Q: How can a nanobody grip a site where a greasy strand, with backbone groups available for hydrogen bonding, lies among charged helices and polar loops? The target is ribonuclease P protein component 2 from Sulfurisphaera tokodaii.

Target: MVIFSYRTRIIYIKKIKNKRDTRAKRYVIFDIISEDNFEIREIEEAVRNSVKELGGKIWLDLSNPKVIMIYNNRGIISTNRIGYKIIIASLPLIKKIKNKEVLLVPRRTTGSLKRAKRLIGIE

Starting nanobody: EVQLVESGGGLVQPGGSLTLSCAASGSSLSDYLVAWYRQAPGKKRELVAEIFYSDVTNYMDSVKGRFTISRDNAKNSVYLQMNSLRAEDTAVYYCAALGQNVRPTDLPHWGQGTLVTVSS

Backbone model:
Amino acid sequence: MVIFSYRTRIIYIKKIKNKRDTRAKRYVIFDIISEDNFEIREIEEAVRNSVKELGGKIWLDLSNPKVIMIYNNRGIISTNRIGYKIIIASLPLIKKIKNKEVLLVPRRTTGSLKRAKRLIGIE
Amino acid sequence: EVQLVESGGGLVQPGGSLTLSCAASGSSLSDYLVAWYRQAPGKKRELVAEIFYSDVTNYMDSVKGRFTISRDNAKNSVYLQMNSLRAEDTAVYYCAALGQNVRPTDLPHWGQGTLVTVSS
């Protein structure tokens, strides 16, 4: 049985394309709806766990979501061109952080950090 | 309350290098978005570089590849390494810190500024 078939070559080509797409930055803007407050790292851990549950370790690694800013109950997730869609899908799946109820609502995606800051009310 | 003190400014020739330091007291900078701004005479204060909670950095276009922002949590300090300096980099440089989960009424904490002069 040939394990290194045409399928193996297609997977390798797709990895090269995905590496290029992971350099293209994207910013996902989302609302935080809760009666409780959370630290950035708590929200980031919840997002990363939700992405992993939905798409596995591969999609967690490819998307590599990082929560970089929270302003007035709006947040910015830094990710990339390949990963922003799974992050958008993963945010509403998060129902609790630290056993407290929360809803994370994706609003917009942009490739510009300056525009992302404006969209959350800065600048 | 966090307090910020900039240092490292001075006179340097074009093509030279300087390292600016922003030392904090009162709170750990690891919980802050930290940025360097600059203001040249007669111009608006502009964002130069920033470093977020999660190792993400951002630079204005004219300094990309020449300037590097970094954080040293053990020294509770943020640095701006400035290489290949040009005359247009002449300005007073300010360190600013903004906490987590910021509201519209929250104001950044500013340092006093340090002067960088790039001249032959």

A: It has to cover nonpolar surface while giving buried polar groups partners. All structures and binding effects here are computed, not measured. Numbering is sequential along each chain, not by an antibody scheme, and residues are the binder's unless marked as the target's. Each mutant builds on the incumbent, the best design so far.

Q: Does Tyr53Phe + Asp55Tyr + Val102Phe + Pro104Ile improve binding?

A: No, predicted binding is far worse. In the start, Tyr53 rests on target Ile40 and Ile68, and Val102 pairs its backbone with target Ile70 and Asn72. The mutant has no reliable placement, so contacts cannot identify a culprit.

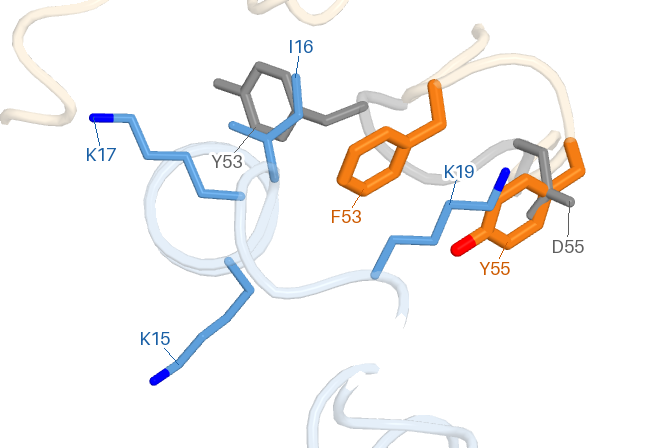
Tyr53Phe + Asp55Tyr near target Lys15, Ile16 and Lys17, with the old binder overlaid on the new pose, old side chains gray, new ones orange and target residues blue. Only one of the repeated predictions is pictured each time, with dashes for its possible hydrogen bonds; the text counts only contacts that most of the models share.

Q: Suppose Glu50Asp + Tyr53Gly + Asn101Val + Arg103Met is introduced. What happens?

A: Binding is expected to weaken greatly, and no convincing pose emerges. Shortening Glu50 may break its salt bridge to target Lys117, while glycine removes the ring at 53.

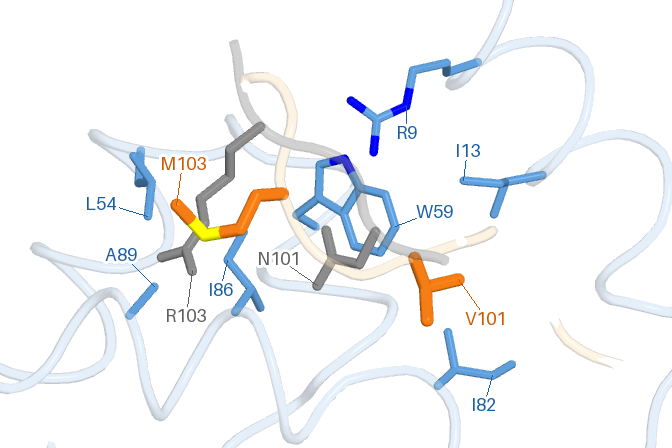
Asn101Val + Arg103Met near target Leu54, Trp59 and Ile82, with the old binder overlaid on the new pose.

Q: Is Leu107Pro a weaker or stronger partner?

A: Neither, by prediction. Neither leucine nor proline makes lasting target contact here, and the start remains the incumbent.

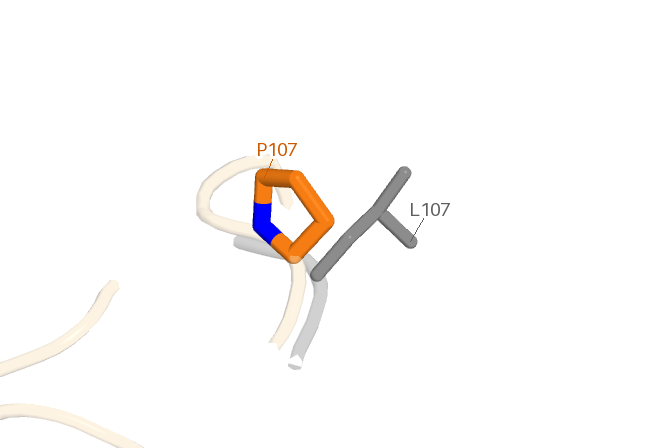
Leu107Pro, with no target residue close enough to draw.

Q: Does Tyr53Phe + Val56Ile + Pro104Ser lose or gain affinity?

A: It gains predicted affinity and becomes the incumbent. In CDR2, the ring at 53 trades target Ile68 for Arg41 and Glu44, and Ile56 reaches target Lys66. In CDR3, Ser104 exchanges proline's packing for a backbone hydrogen bond with target Asn72. Serine's flexibility and backbone NH may help the loop settle, though no mutation is isolated.

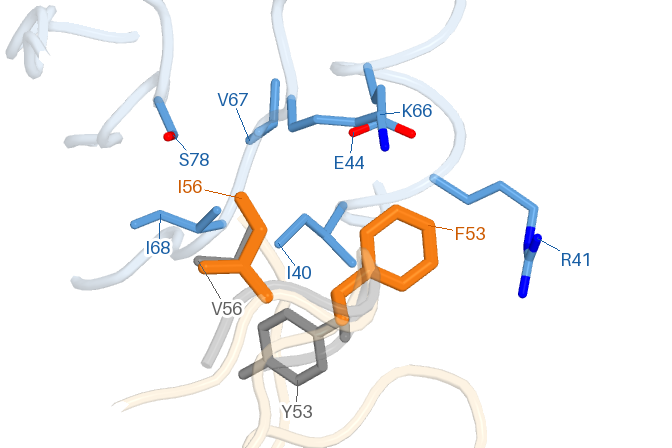
Tyr53Phe + Val56Ile beside target Ile40, Arg41, Glu44, Lys66 and Ile68.

Q: Does Leu29Ile + Phe53Tyr + Ser104Pro strengthen the hold?

A: No, modelled binding gets weaker. Position 29 stays off the target, and Tyr53 adds a hydrogen bond to target Arg41. Pro104 packs against target Tyr71 and Asn72 but forfeits the backbone bond, and Asp31 loses its salt bridge to target Arg41. Either loss could contribute.

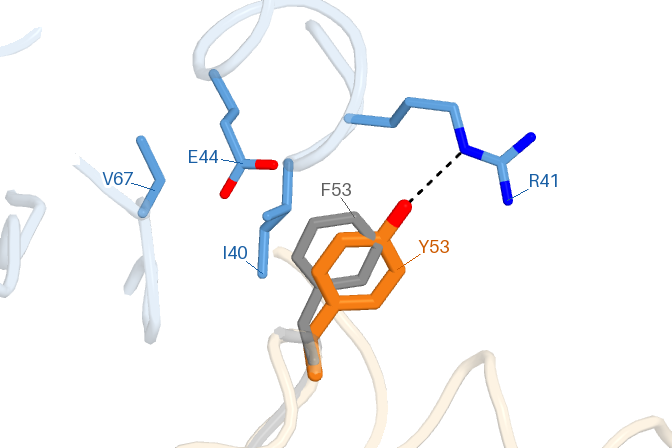
Phe53Tyr beside target Ile40, Arg41 and Glu44.

Q: Would Ile56Gln + Asn101Trp + Asp106Asn make a poorer binder?

A: Yes, a far poorer one in prediction, with no dependable pose. Asn101 hydrogen-bonds to target Asn37, in a polar spot that may not accommodate tryptophan. Glutamine may also replace Ile56's nonpolar packing badly.

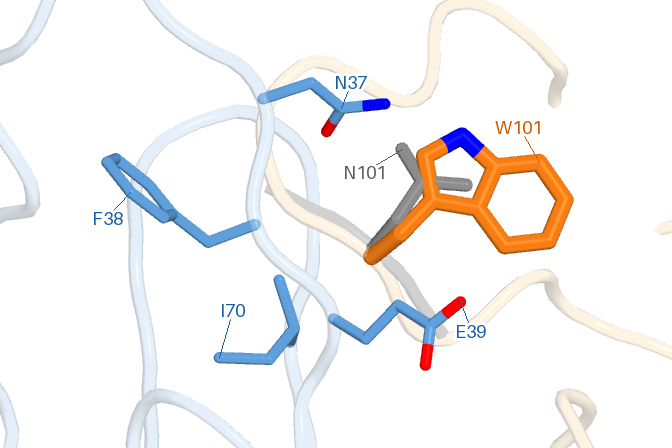
Asn101Trp beside target Asn37, Phe38, Glu39 and Ile70.

Q: Does Phe52Leu + Phe53Tyr + Ser54Gly bind better?

A: No, computed binding is much worse. Leu52 keeps target Ile68 and Met69 but misses Leu113 and Lys117, and Gly54 loses serine's hydrogen bond to target Glu44. These losses apparently outweigh Tyr53's new backbone bond with target Ile68.

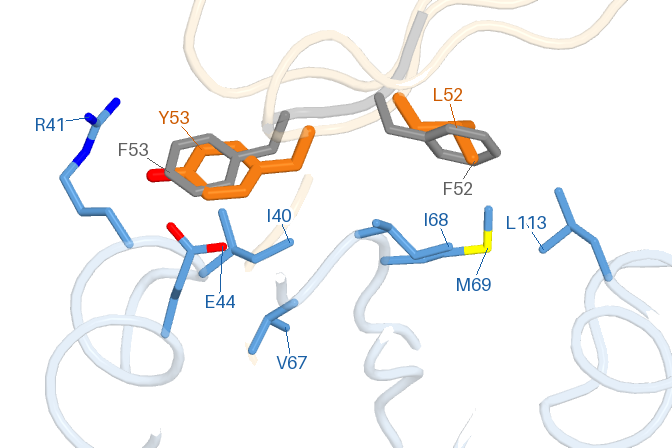
Phe52Leu + Phe53Tyr beside target Ile40, Ile68, Met69 and Leu113.

Q: What happens with Ile56Val alone?

A: Little change is predicted, so Ile56 stays. Both side chains touch target Lys66 and Ile68, suggesting that the extra carbon contributes little to the earlier gain.

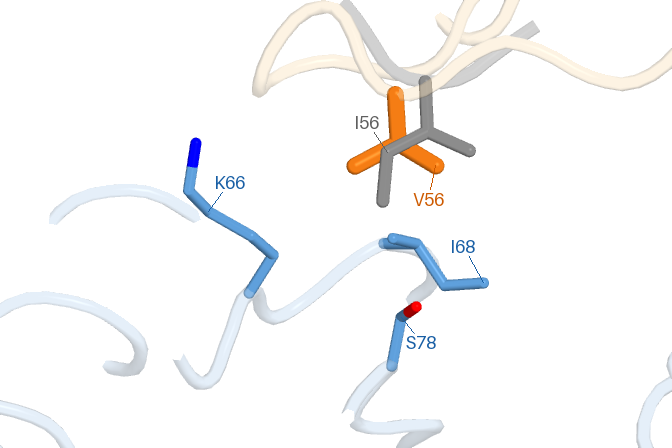
Ile56Val beside target Lys66, Ile68 and Ser78.

Q: Is Phe52His + Gln100Met + Val102Phe + Arg103Tyr weaker or stronger?

A: Far weaker, the prediction says, and its placement is uncertain. The incumbent's Val102 nestles among target Ile32, Phe38, Ile43 and Ile70, where phenylalanine may be too bulky. Phe52's packing and Arg103's hydrogen bonds are also at risk.

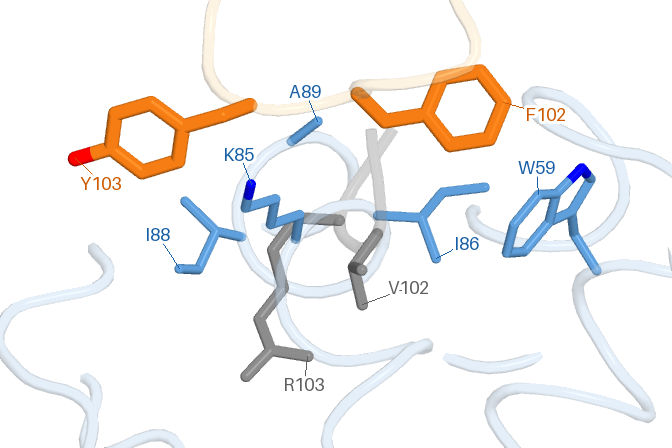
Val102Phe + Arg103Tyr near target Trp59, Lys85 and Ile86, with the old binder overlaid on the new pose.

Q: Does affinity fall or rise with Asp31Arg + Phe53Tyr + Gly99Arg + Leu107Pro?

A: Predicted affinity rises, and all four carry forward. Arg99 forms a salt bridge with target Glu39, where glycine offers nothing. Replacing Asp31 removes a like charge near that glutamate, though it sacrifices the bridge to target Arg41. Tyr53 packs as phenylalanine does and Pro107 stays clear, so better charge matching is a plausible explanation.

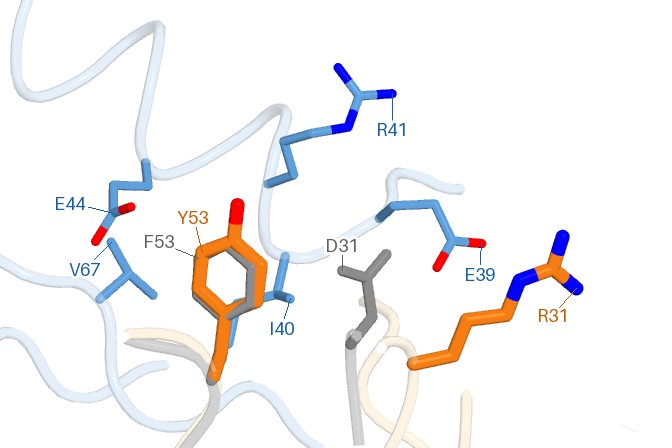
Asp31Arg + Phe53Tyr beside target Glu39, Ile40, Arg41 and Glu44.

Q: Does Tyr53Phe + Leu98Arg + Asn101Arg + Ser104Asp tighten the grip?

A: No, modelled binding weakens sharply and the pose shifts. Arg98 abandons leucine's packing on target Tyr71 and Ile122, while positions 101 and 104 lose their hydrogen bonds to target Asn37 and Asn72. A charge probably suits leucine's nonpolar patch poorly.

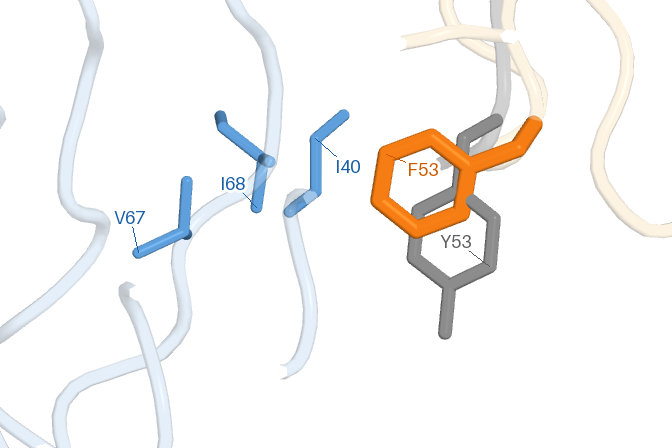
Tyr53Phe near target Ile40, Val67 and Ile68, with the old binder overlaid on the new pose.

Q: With Leu33Tyr + Leu98Val + Asn101Arg + Ser104Pro, is the binder poorer?

A: No, it is predicted to be about as good, and the incumbent stays. Tyr33 still meets target Met69, and Val98 still covers target Tyr71 and Ile122. The hydrogen bonds at 101 and 104 disappear, perhaps offset by one from Tyr37 to target Glu123.

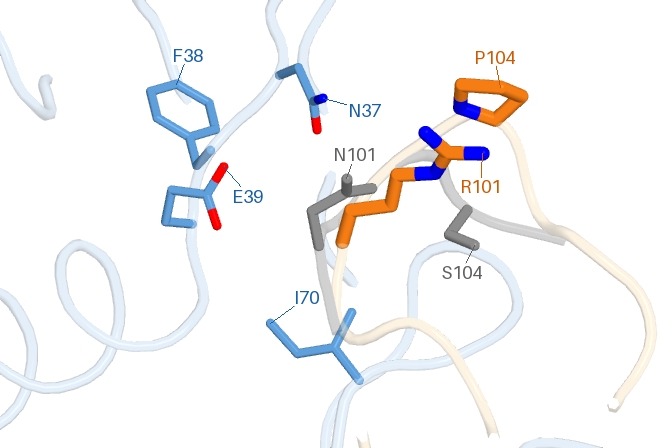
Asn101Arg + Ser104Pro with target Asn37, Phe38, Glu39 and Ile70.

Q: Does Phe52Val + Leu98Phe + Gln100Thr + Ser104Val help binding?

A: No, predicted binding drops steeply, leaving no trustworthy pose. Valine probably cannot span target Ile68, Met69 and Leu113 as Phe52 does, but all four mutations alter contacting residues.

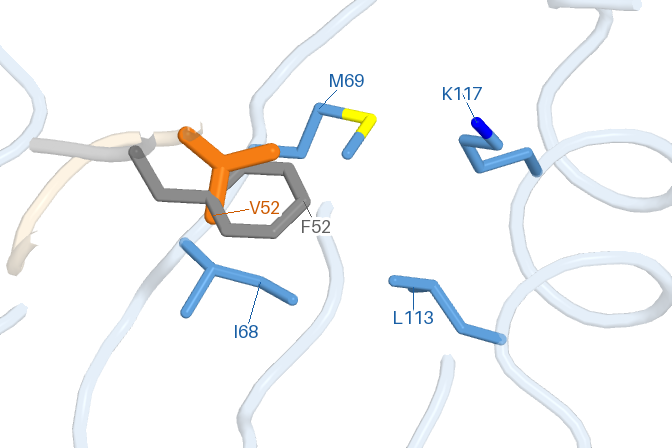
Phe52Val beside target Ile68, Met69, Leu113 and Lys117.

Q: Suppose Gln100Tyr goes in. What follows?

A: Binding is expected to improve, making this the incumbent. Glutamine touches target Ile40 and hydrogen-bonds to the backbone of target Ile70. Tyrosine instead lies against target Ile40, Met69 and Ile70, while Asn101 picks up a backbone bond to that same Ile70. The ring seems to cover greasy surface without leaving the strand unpaired.

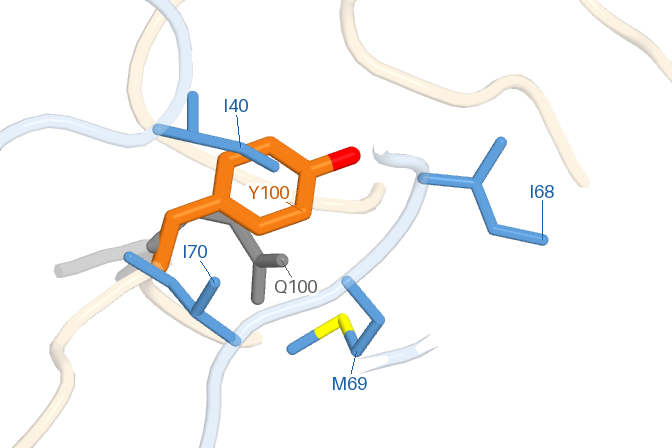
Gln100Tyr beside target Ile40, Ile68, Met69 and Ile70.

Q: Is Arg31Asp + Ile56Val + Ser104Pro a weaker or stronger partner?

A: Apparently neither, as modelled, so none is kept. Asp31 regains target Arg41, Val56 touches target Ile68 instead of Lys66, and Pro104 swaps its backbone bond with target Asn72 for packing. Serine thus seems dispensable in this setting.

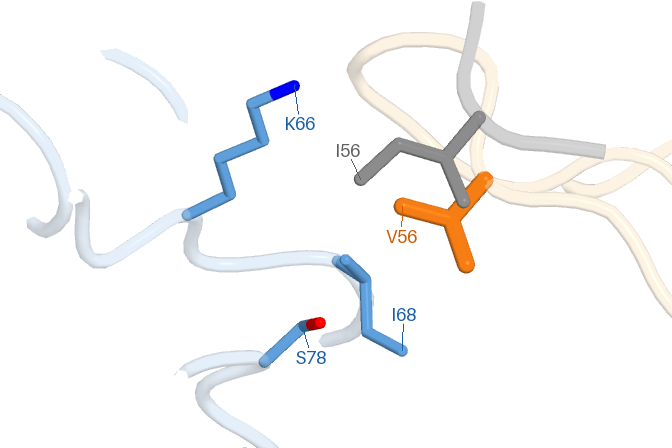
Ile56Val beside target Lys66, Ile68 and Ser78.

Q: Does Tyr100Met + Asn101Thr + Arg103Leu lose or gain affinity?

A: It loses predicted affinity. Thr101 preserves asparagine's hydrogen bonds, but Met100 no longer reaches target Ile70. Leu103 rests on the target loop without arginine's bonds to target Ser34, Asp36 and Asn73. Those two mutations are the likelier causes.

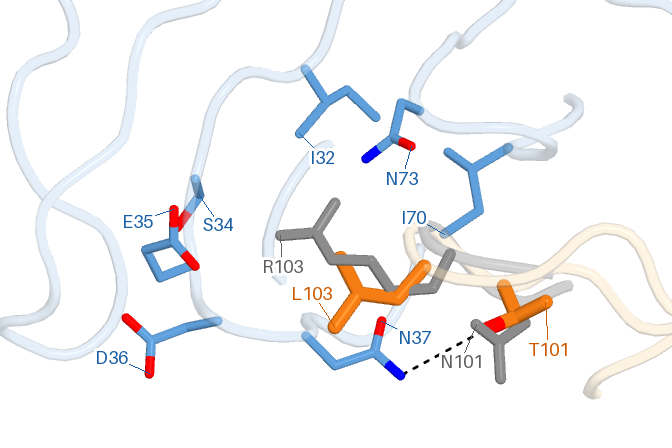
Asn101Thr + Arg103Leu beside target Ser34, Asp36, Asn37, Ile70 and Asn73.

Q: Does Asp106Leu strengthen the hold?

A: No, computed binding stays roughly level, and Asp106 remains. Both residues bond to target Tyr71 through their own backbone, which may be why the side chain matters little.

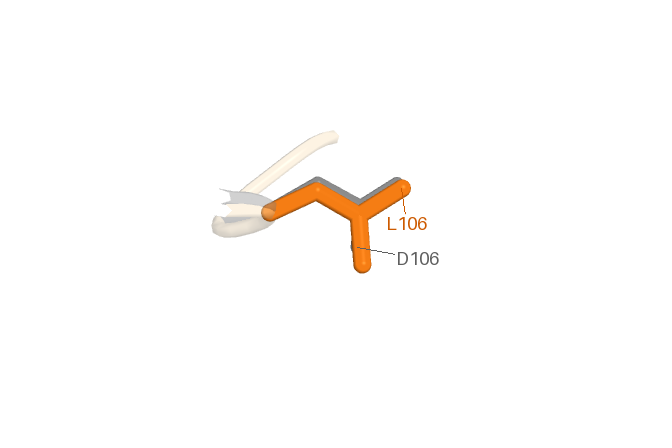
Asp106Leu, with no target residue close enough to draw.

Q: Would Leu98Ile + Tyr100Gln + Ser104Gly make a poorer binder?

A: Yes, a much poorer one by prediction. Ile98 loses target Met69, and Gln100 trades the ring's packing for a hydrogen bond, undoing a favorable mutation. Gly104 keeps its bond to target Asn72, but backbone bonds at 101, 102 and 106 vanish, possibly because the loop is looser.

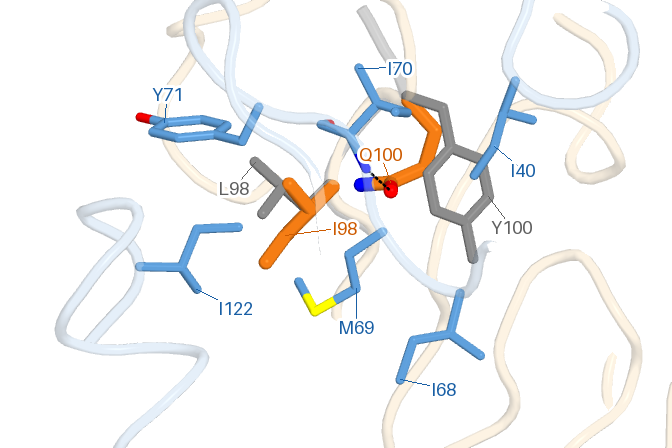
Leu98Ile + Tyr100Gln beside target Ile40, Met69, Ile70, Tyr71 and Ile122.

Q: Which design comes out best?

A: The one carrying Asp31Arg + Val56Ile + Gly99Arg + Gln100Tyr + Pro104Ser + Leu107Pro. It is predicted to bind far better than the start, with a confidently modelled interface.

Final nanobody: EVQLVESGGGLVQPGGSLTLSCAASGSSLSRYLVAWYRQAPGKKRELVAEIFYSDITNYMDSVKGRFTISRDNAKNSVYLQMNSLRAEDTAVYYCAALRYNVRSTDPPHWGQGTLVTVSS

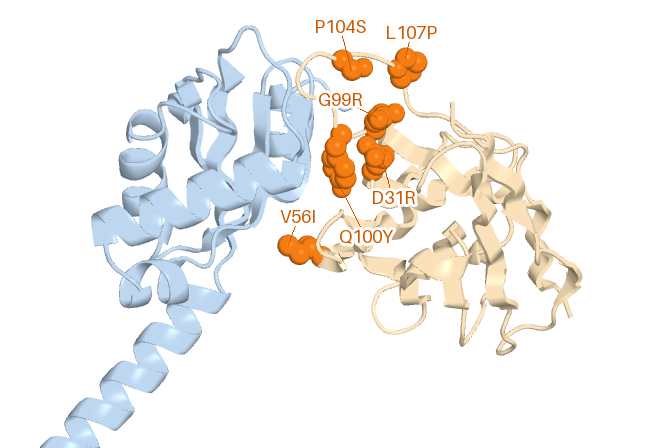
The final complex, with the target pale blue, the binder pale orange and side chains that differ from the start as orange spheres.

Q: What does this target want from a binder?

A: The predictions favor nonpolar cover over target Ile40 and the strand from Ile68 to Tyr71. That means tyrosine at 100, the only gain traced to a single mutation, along with phenylalanine at 52, an aromatic ring at 53, and aliphatic side chains at 56 and 98.

They also favor a CDR3 whose backbone bonds along target Ile70 to Asn73, with a small polar residue at 101, compact valine at 102 and arginine donating hydrogen bonds at 103. Serine at 104 and positive charge near target Glu39 may help, while 106 and 107 tolerate the replacements tried.

The changes to avoid appear to be replacing Phe52, putting glycine at 53 or 54, charging 98, and placing large rings at 101 or 102, though each warning rests on mutants with several mutations.